# Exploring a minibinder against a Yqey-like protein

The target is a Yqey-like protein from unclassified Alphaproteobacteria.

Target sequence: MLKQEITSALTRLMKKQDKVSVNTIRLILAVIKDKEISMRSNGSSNEITDNEIFLLLRNMINQRQDSIILYKQGKREELAKQENNEIKVIEQFLSKQLNNNEIESACKEAVSNSAVNVQGDIDKIMNELKHKFLGRIDMTKARTHIKKLLSENIK

Starting binder: MTPEEREEYFRERLLEVAKYAARANELLDKYPPGSPEAREAERLYLRAVRRSRKVLAERRAAAAQ

Structure prediction before any mutation:
């Protein structure tokens, strides 16, 4: 339950008086709330999922990367540094993201476990990875690894 | 407007958005959850989130023209 983890982290970090983390987590919770309001307005009664929260966190990072570009163009390096510090806090809740080694290992396992080993059906393997890891795996990198592994395993 | 003046415009609007978040943090530091002030802080955060999104989307649209 990622939302509950983020909420618990807020309480813990308030006790530690870590203001940068507290302020960033308050913004994360506001982004989640905005999404929940939008979901209710569209008639959804479903709870926000961990995958939806991962996507929101990725979008927050992208927005901060855009802000950094603006601040650096304006010679406001101190503000760009503030944005980078917020990105680091957000990334803590994305720690379940697979790194390059983990992506490679997951791709090797998925190819090895394929019962059919269909040379031209990379999309089946990609779908299995997507469902197993949801938003935690970079699908572009995974596709590259799967293509490479299939060409090696064709024998 | 020059390209530099346009970029300064968007920077200034982001700084204005940051004031909403800063005010919300001040209220949440002072007042307990559930208080009228904490509810105002929540509204300020939602405004900051939505306005930041709008500013950056407007910048992207201006760059595409």
């Amino acid at each position: 339950m990622l939302k509950q983890e983020i909420t618990s982290a807020l309480t813990r970090l308030m006790k530690k008086q870590d203001k940068v983390s507290v302020n960033t987590i308050r913004l994360i919770l506001a982004v989640i709330k905005d999404k929940e309001i939008s979901m209710r307005s569209n008639g959804s009664s479903n709870e926000i999922t961990d995958n939806e929260i991962f996507l929101l966190l990725r979008n927050m990072i992208n927005q901060r990367q855009d802000s950094i570009i603006l601040y650096k163009q304006g010679k406001r390096e101190e503000l760009a540094k503030q944005e980078n510090n917020e990105i680091k806090v957000i990334e803590q809740f994305l720690s379940k993201q697979l790194n390059n080694n983990e992506i490679e290992s997951a791709c090797k396992e998925a190819v090895s476990n394929s019962a059919v080993n269909v040379q031209g059906d990379i999309d089946k393997i990609m779908n299995e990875l997507k469902h197993k890891f949801l938003g935690r795996i970079d699908m572009t990198k995974a596709r590259t690894h799967i293509k490479k592994l299939l060409s090696e395993n064709i024998k | 407007m020059t390209p530099e003046e346009r970029e300064e415009y968007f920077r200034e609007r982001l700084l204005e958005v940051a004031k909403y978040a800063a005010r919300a943090n001040e209220l949440l530091d002072k007042y307990p959850p559930g208080s009228p002030e904490a509810r105002e802080a929540e509204r300020l955060y939602l405004r900051a989130v939505r306005r930041s999104r709008k500013v950056l989307a407007e910048r992207r649209a201006a760059a595409a023209q």

Every structure and effect described here is computed, and none has been measured.

## 1. Arg11 to Lys, Glu42 to Met

On the binder's first helix, Arg11 lies against target Leu70, Tyr71 and Gly74 and hydrogen-bonds to the Leu70 backbone. On the second helix, Glu42 forms a salt bridge with target Lys33.

Together, these replacements are predicted to impair binding severely, leaving no reliable pose. Lys has less reach than Arg and Met has no charge, so either could contribute. The starting design remains the incumbent.

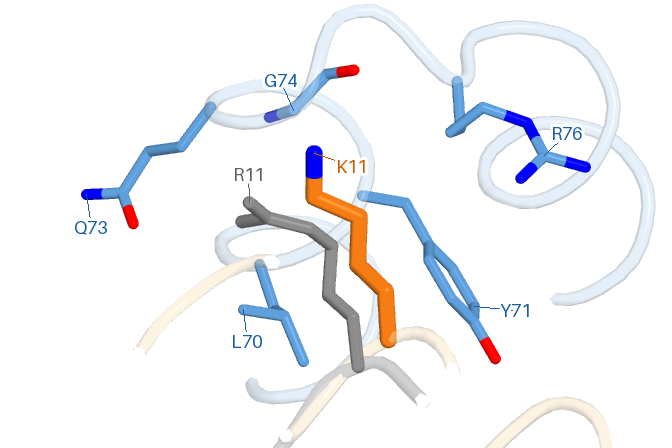
Arg11 to Lys with target Leu70, Tyr71 and Gly74, showing the old side chain in gray, the new in orange and the target's residues in blue. Only one of the repeated predictions is pictured each time, with dashes for its possible hydrogen bonds; the text follows the consensus of the predictions, so the two can differ.

## 2. Tyr45 to Arg, Leu46 to Thr, Arg53 to His

All three sit on the binder's second helix. Tyr45 covers target Arg26, Leu27 and Ala30, Leu46 rests on target Lys33 and Asp34, and Arg53 pairs with Asp34.

Against the incumbent, predicted affinity falls sharply, and the variant cannot be placed with confidence. Possible causes include reduced nonpolar packing and a new positive charge near target Arg26.

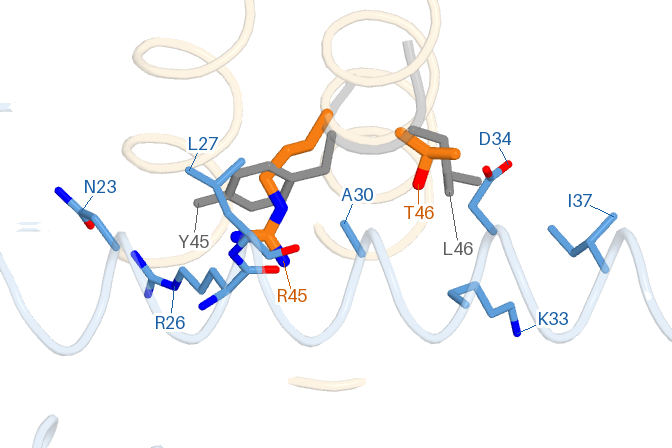
Tyr45 to Arg and Leu46 to Thr, overlaid on the earlier pose with target Arg26, Leu27, Ala30, Lys33 and Asp34.

## 3. Pro3 to Lys

Pro3, at the start of the binder's first helix, has no consistent contact with the target.

The predicted outcome for binding is an improvement, and Lys3 is carried forward. It makes no consistent contact either, so the interface doesn't explain the gain.

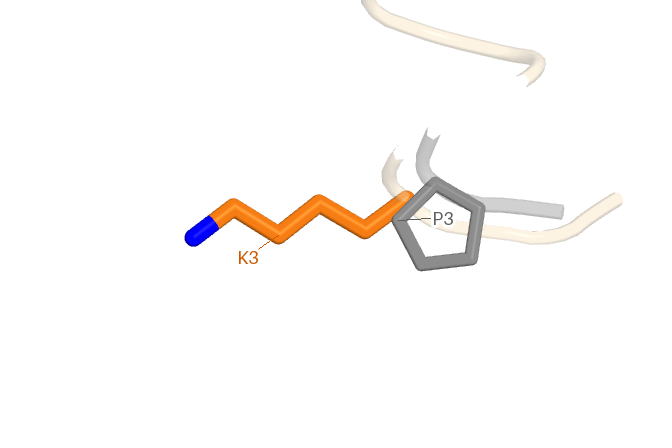
Pro3 to Lys, with no target residue close enough to draw.

## 4. Ala21 to Asn

Ala21, midway along the binder's first helix, makes no steady contact with the target.

Here the replacement raises predicted binding, and Asn21 joins the incumbent. It only grazes target Leu27. Elsewhere, binder Leu56 gains contact with target Asp66, while binder Leu46 loses target Lys33, binder Val49 loses target Ala30, and binder Arg53 loses its salt bridge. The longer side chain may reseat the binder, but these contacts offer no clear reason for the gain.

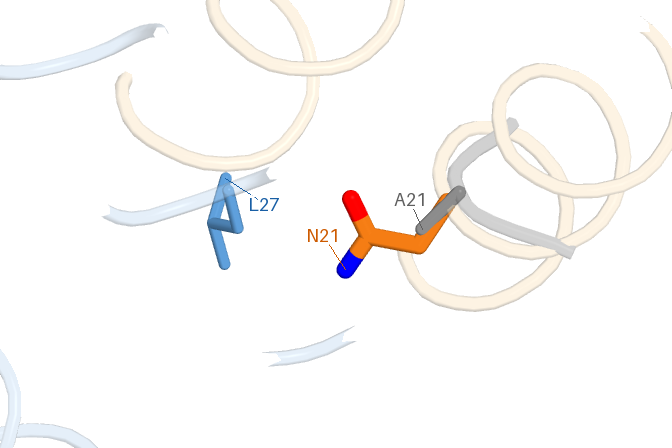
Ala21 to Asn with target Leu27.

## 5. Arg53 to Glu

In the incumbent, binder Arg53 just brushes target Gln63.

My read from the prediction: probably no real difference in affinity, so Arg53 stays. Glu53 hydrogen-bonds to target Gln63 without any evident benefit. Tolerating a charge reversal suggests that this position contributes little in this background.

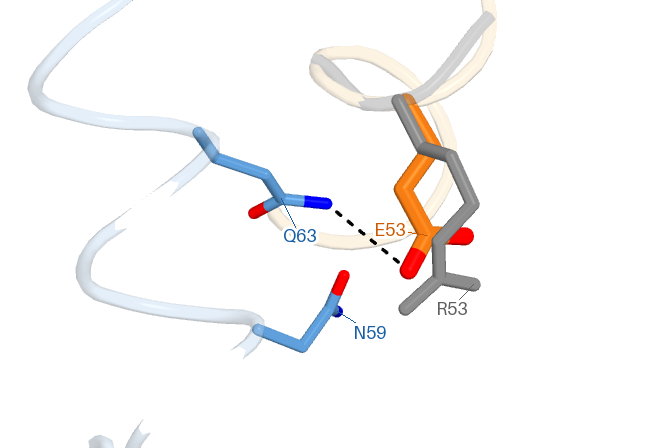
Arg53 to Glu with target Asn59 and Gln63.

## 6. Ser52 to Arg, Arg59 to Tyr

On the binder's second helix, Ser52 scarcely reaches target Gln63. Arg59 rests on target Leu70 and hydrogen-bonds to target Gln73.

With both replacements, the binder is predicted to bind more strongly, and this becomes the incumbent. Arg52 lies along target Gln63, hydrogen-bonds to Ser67 and forms a salt bridge with Glu83, despite the nearby positive Arg64. Tyr59 keeps only the Leu70 contact. Binder Asn21 and Leu46 pack more extensively, while binder Glu42 loses its salt bridge. Arg's reach is an appealing explanation, but Tyr59 may share the credit.

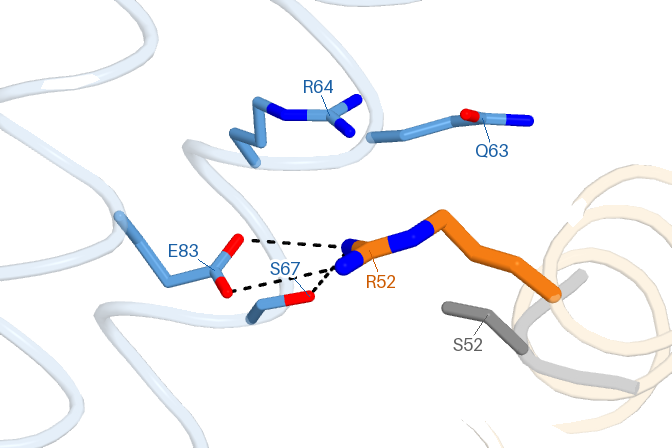
Ser52 to Arg with target Gln63, Arg64, Ser67 and Glu83.

## 7. Leu15 to Tyr, Asp29 to Gly, Arg53 to Tyr

Binder Leu15 skims target Tyr71, Arg76 and Leu79. Binder Asp29 forms salt bridges with target Lys19 and Arg26, and binder Arg53 is again paired with target Asp34.

Introduced together, these replacements impair predicted binding and are dropped. Tyr15 settles onto the residues Leu only skimmed, but Gly29 loses steady contact and Tyr53 merely grazes target Gln63. Binder Arg11 also loses its backbone hydrogen bond. The extra packing may not repay the lost charge pairs.

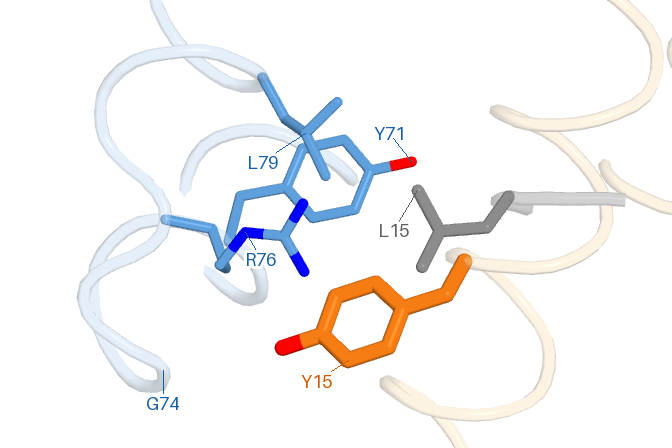
Leu15 to Tyr with target Tyr71, Arg76 and Leu79.

## 8. Leu14 to Trp, Asn25 to Ser, Arg60 to Glu

Binder Leu14 sits against target Ser67 and Tyr71, binder Asn25 touches target Asn23, and binder Arg60 pairs with target Asp66.

Relative to the incumbent, predicted affinity drops steeply, with no trustworthy pose. Trp may be too bulky here, and Glu60 would face another acid, though neither effect is isolated.

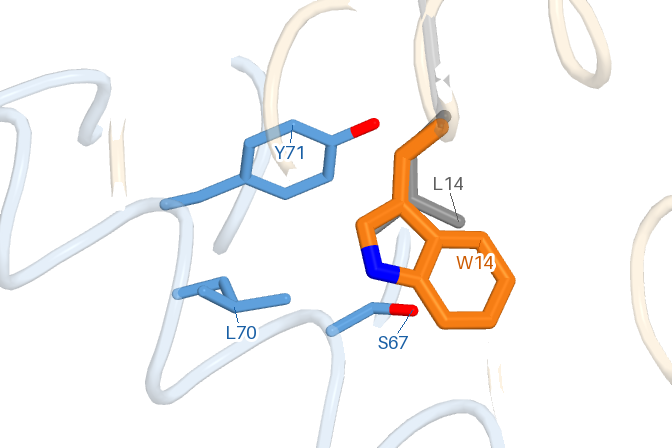
Leu14 to Trp, overlaid on the earlier pose with target Ser67, Leu70 and Tyr71.

## 9. Asn25 to Gln, Leu28 to Phe, Arg52 to His

Binder Asn25 and Leu28 touch target Asn23 and Arg26, respectively. Binder Arg52 engages target Gln63, Ser67 and Glu83.

The computed outcome for binding is a decline, so the incumbent stands. Gln25 and Phe28 keep their partners, but His52 retains only the hydrogen bond to target Ser67. Shorter and mostly neutral, His is probably a poor partner for target Glu83. Binder Asp29 also loses its bridge to target Arg26, which may add to the cost.

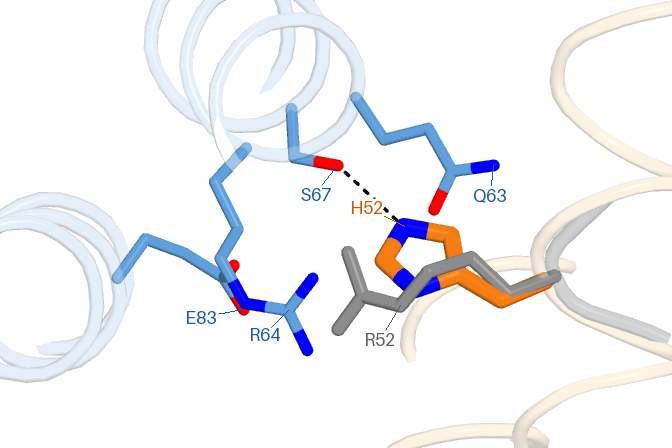
Arg52 to His with target Gln63, Arg64, Ser67 and Glu83.

## 10. Arg52 to Asn, Tyr59 to Arg

Binder Arg52 reaches across target Gln63 to Ser67 and Glu83, while binder Tyr59 rests on target Leu70.

Here the pair lowers predicted binding and is not kept. Asn52 only hydrogen-bonds to target Gln63, and Arg59 still contacts Leu70. Binder Asn21 and Tyr45 both lose target Leu27. This fits a need for length and positive charge at position 52, although the reversion at 59 could also matter.

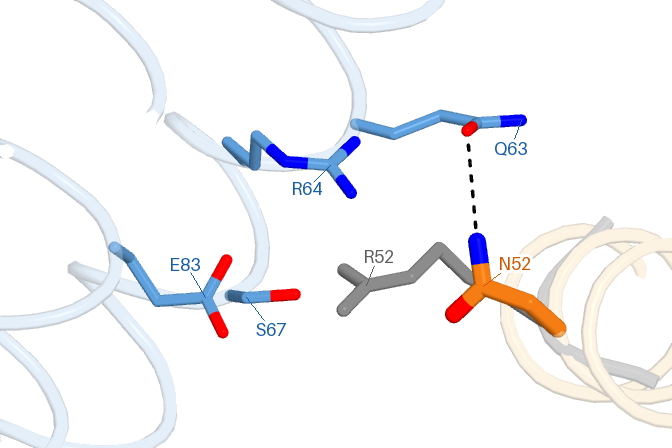
Arg52 to Asn with target Gln63, Arg64, Ser67 and Glu83.

## 11. Leu14 to Lys, Leu15 to Ala, Leu46 to Asn

Binder Leu14 contacts target Ser67 and Tyr71, with binder Leu15 at the edge of that patch. Binder Leu46 lies against target Lys33, Asp34 and Ile37.

My read from the prediction: probably a large loss in affinity. No dependable pose emerges, and the incumbent stays. Removing leucines from both helices plausibly costs nonpolar packing and may weaken the binder's own fold.

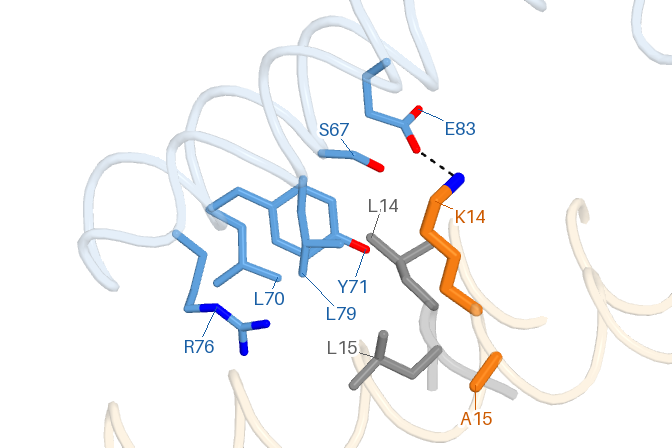
Leu14 to Lys and Leu15 to Ala with target Ser67, Tyr71 and Leu79.

## 12. Arg11 to Lys, Leu28 to Met, Asp29 to Gly

Binder Arg11 grips the target around Leu70, Tyr71 and Gly74. Binder Leu28 leans on target Arg26, and binder Asp29 pairs with both that residue and Lys19.

Edited this way, the binder is expected to bind less strongly, so the variant is set aside. Lys11 keeps target Tyr71 but loses the backbone hydrogen bond and approaches the like-charged target Arg76. Met28 still packs against target Arg26, which Gly29 hardly touches. Lys11 and Gly29 have each appeared in another losing variant, making both plausible contributors.

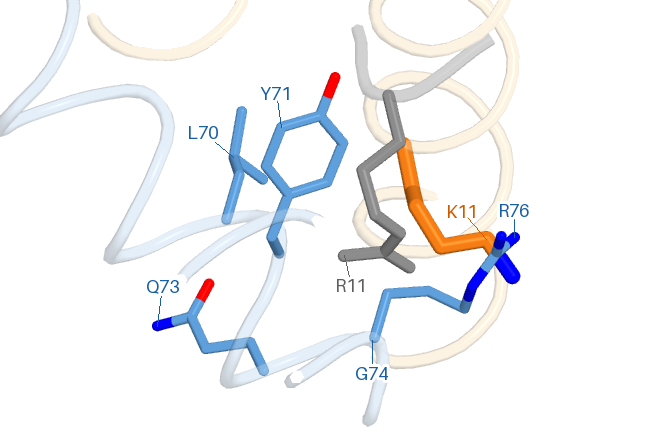
Arg11 to Lys with target Leu70, Tyr71, Gly74 and Arg76.

## 13. Glu7 to Val, Leu14 to Met, Tyr45 to Gln

Binder Glu7 touches target Leu70, binder Leu14 contacts target Ser67 and Tyr71, and binder Tyr45 spans target Arg26, Leu27 and Ala30.

Together, these replacements have essentially no predicted effect on binding and are not adopted. Val7 adds target Gln73, Met14 keeps only Tyr71, and Gln45 only Ala30. Binder Arg11 loses its backbone hydrogen bond, while binder Asn25 gains hydrogen bonds to target Asn23 and Arg26. Gains may offset losses, but neither Arg11's bond nor a ring at 45 appears indispensable.

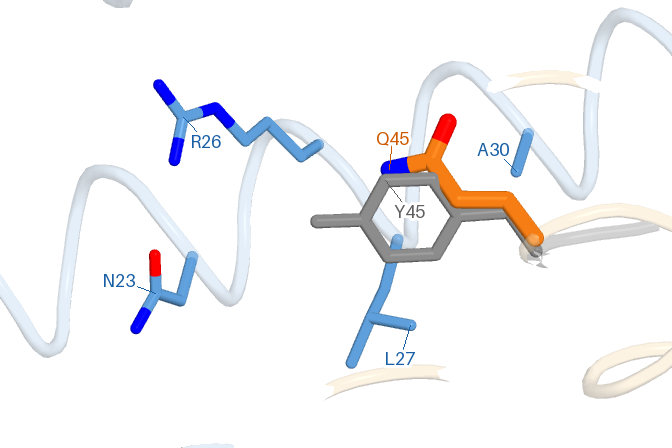
Tyr45 to Gln with target Arg26, Leu27 and Ala30.

## 14. Glu7 to Asp

Binder Glu7, early in the first helix, rests against target Leu70.

Shortening it keeps predicted affinity near the incumbent's level, and Glu7 stays. Asp7 makes the same contact, suggesting that exact length matters little here.

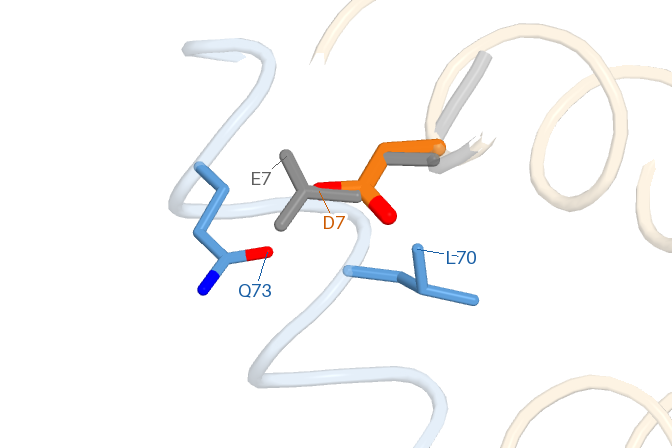
Glu7 to Asp with target Leu70 and Gln73.

## 15. Glu7 to Ala, Arg52 to Met, Tyr59 to Asp

Binder Glu7 and Tyr59 both touch target Leu70, while binder Arg52 bonds to target Ser67 and Glu83.

The predicted outcome for binding is a steep decline, without a credible pose, and the variant is discarded. Met has length but cannot form a salt bridge, and Asp59 would put a charge by the nonpolar target Leu70, near the acidic Asp66. Either could hurt, as could trimming position 7.

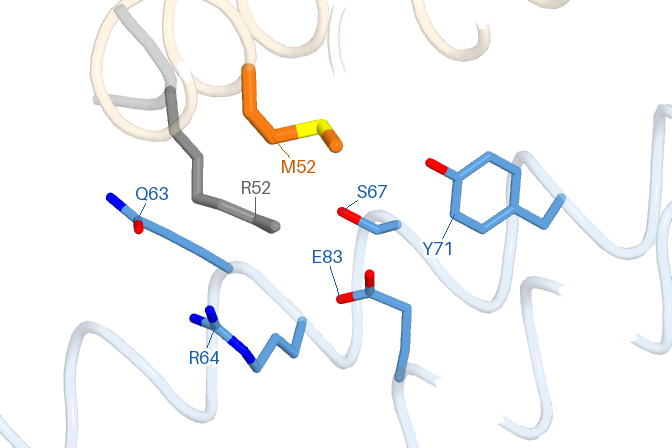
Arg52 to Met with target Gln63, Arg64, Ser67 and Glu83.

## 16. Asp29 to Trp

Binder Asp29, at the end of the first helix, pairs with target Lys19 and Arg26.

Here the replacement lowers predicted binding, so Asp29 stays. Trp29 packs against target Lys19 and Val22 and hydrogen-bonds to Asn23, but both salt bridges vanish. Binder Asn21 and Leu46 also lose some packing. This single replacement agrees with both Gly29 variants: the basic patch seems to prefer an acid.

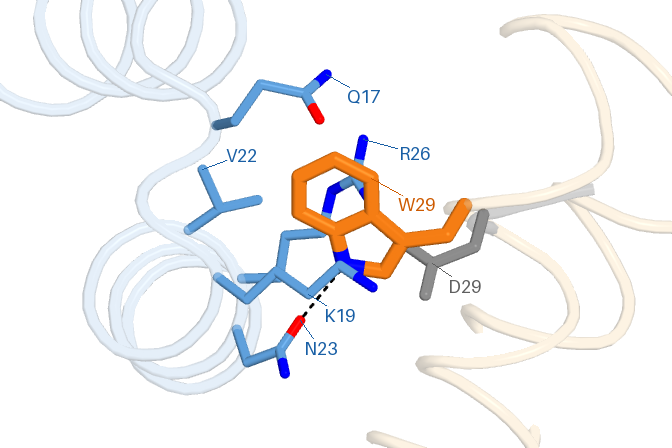
Asp29 to Trp with target Lys19, Val22, Asn23 and Arg26.

## 17. Phe10 to Leu, Tyr45 to Phe, Leu56 to His

Binder Phe10 touches target Leu70, binder Tyr45 covers target Arg26, Leu27 and Ala30, and binder Leu56 rests on target Gln63.

My read from the prediction: probably a gain in affinity, and all three are kept. Leu10 and Phe45 preserve the old contacts, so the Tyr hydroxyl seems unnecessary. His56 keeps target Gln63 and adds packing and a hydrogen bond with Asp66. Binder Asn25, Arg52 and Tyr59 gain contacts with target Arg26, Arg64 and Asp66, respectively. A polar ring plausibly suits this polar patch, but His56 is not tested alone.

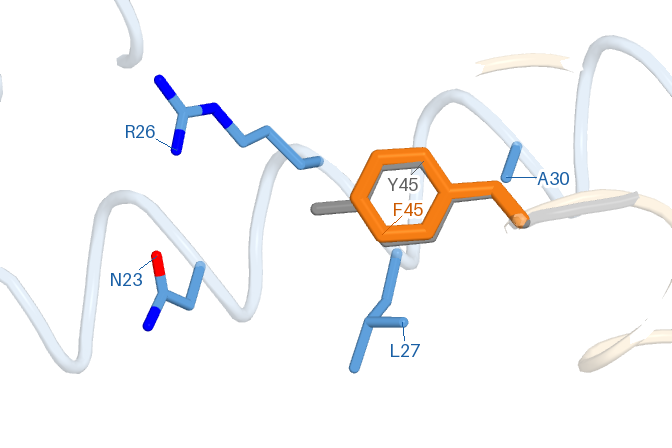
Tyr45 to Phe with target Arg26, Leu27 and Ala30.

## What this target wants from a binder

Variant 17 is the best design overall, with a confidently modelled interface and predicted binding far stronger than at the start. It carries Lys3, Leu10, Asn21, Phe45, Arg52, His56 and Tyr59.

Final binder: MTKEEREEYLRERLLEVAKYNARANELLDKYPPGSPEAREAERLFLRAVRRRRKVHAEYRAAAAQ

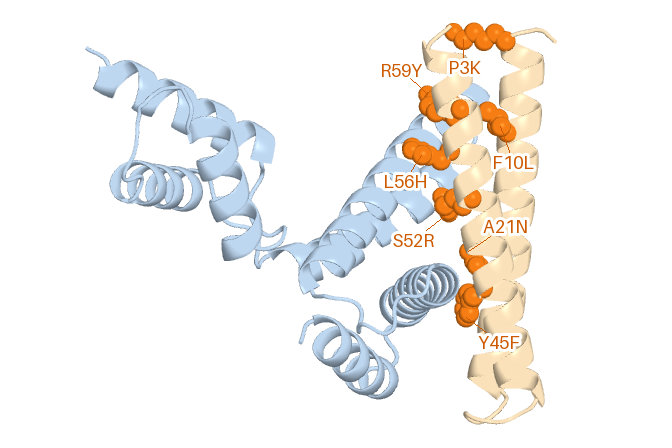
The final complex, with the target in pale blue, the binder in pale orange and side chains that differ from the start as orange spheres.

The predictions favor matching the target's charges. The clearest case is binder Asp29 against target Lys19 and Arg26. A long, positive side chain at binder position 52 also looks valuable for reaching target Ser67 and Glu83, though it is only changed alongside other residues. Binder Arg60 and His56 complement target Asp66, and binder Arg50 and Arg53 pair with target Asp34, although position 53 tolerates Glu in an earlier background.

They also favor packing on two patches. Binder Leu10, Arg11, Leu14 and Tyr59 surround target Leu70 and Tyr71, while binder Phe45, Leu46 and Val49 cover the target helix from Arg26 to Ile37. Binder position 7 is fairly permissive, and the benefits of Lys3 and Asn21 remain unexplained.

The main thing to avoid is trading Asp29's charge for bulk. On evidence from combined replacements only, the predictions also discourage giving up Arg11 or Arg52, placing acids at 59 or 60, Trp or Lys at 14, and small polar residues at 46.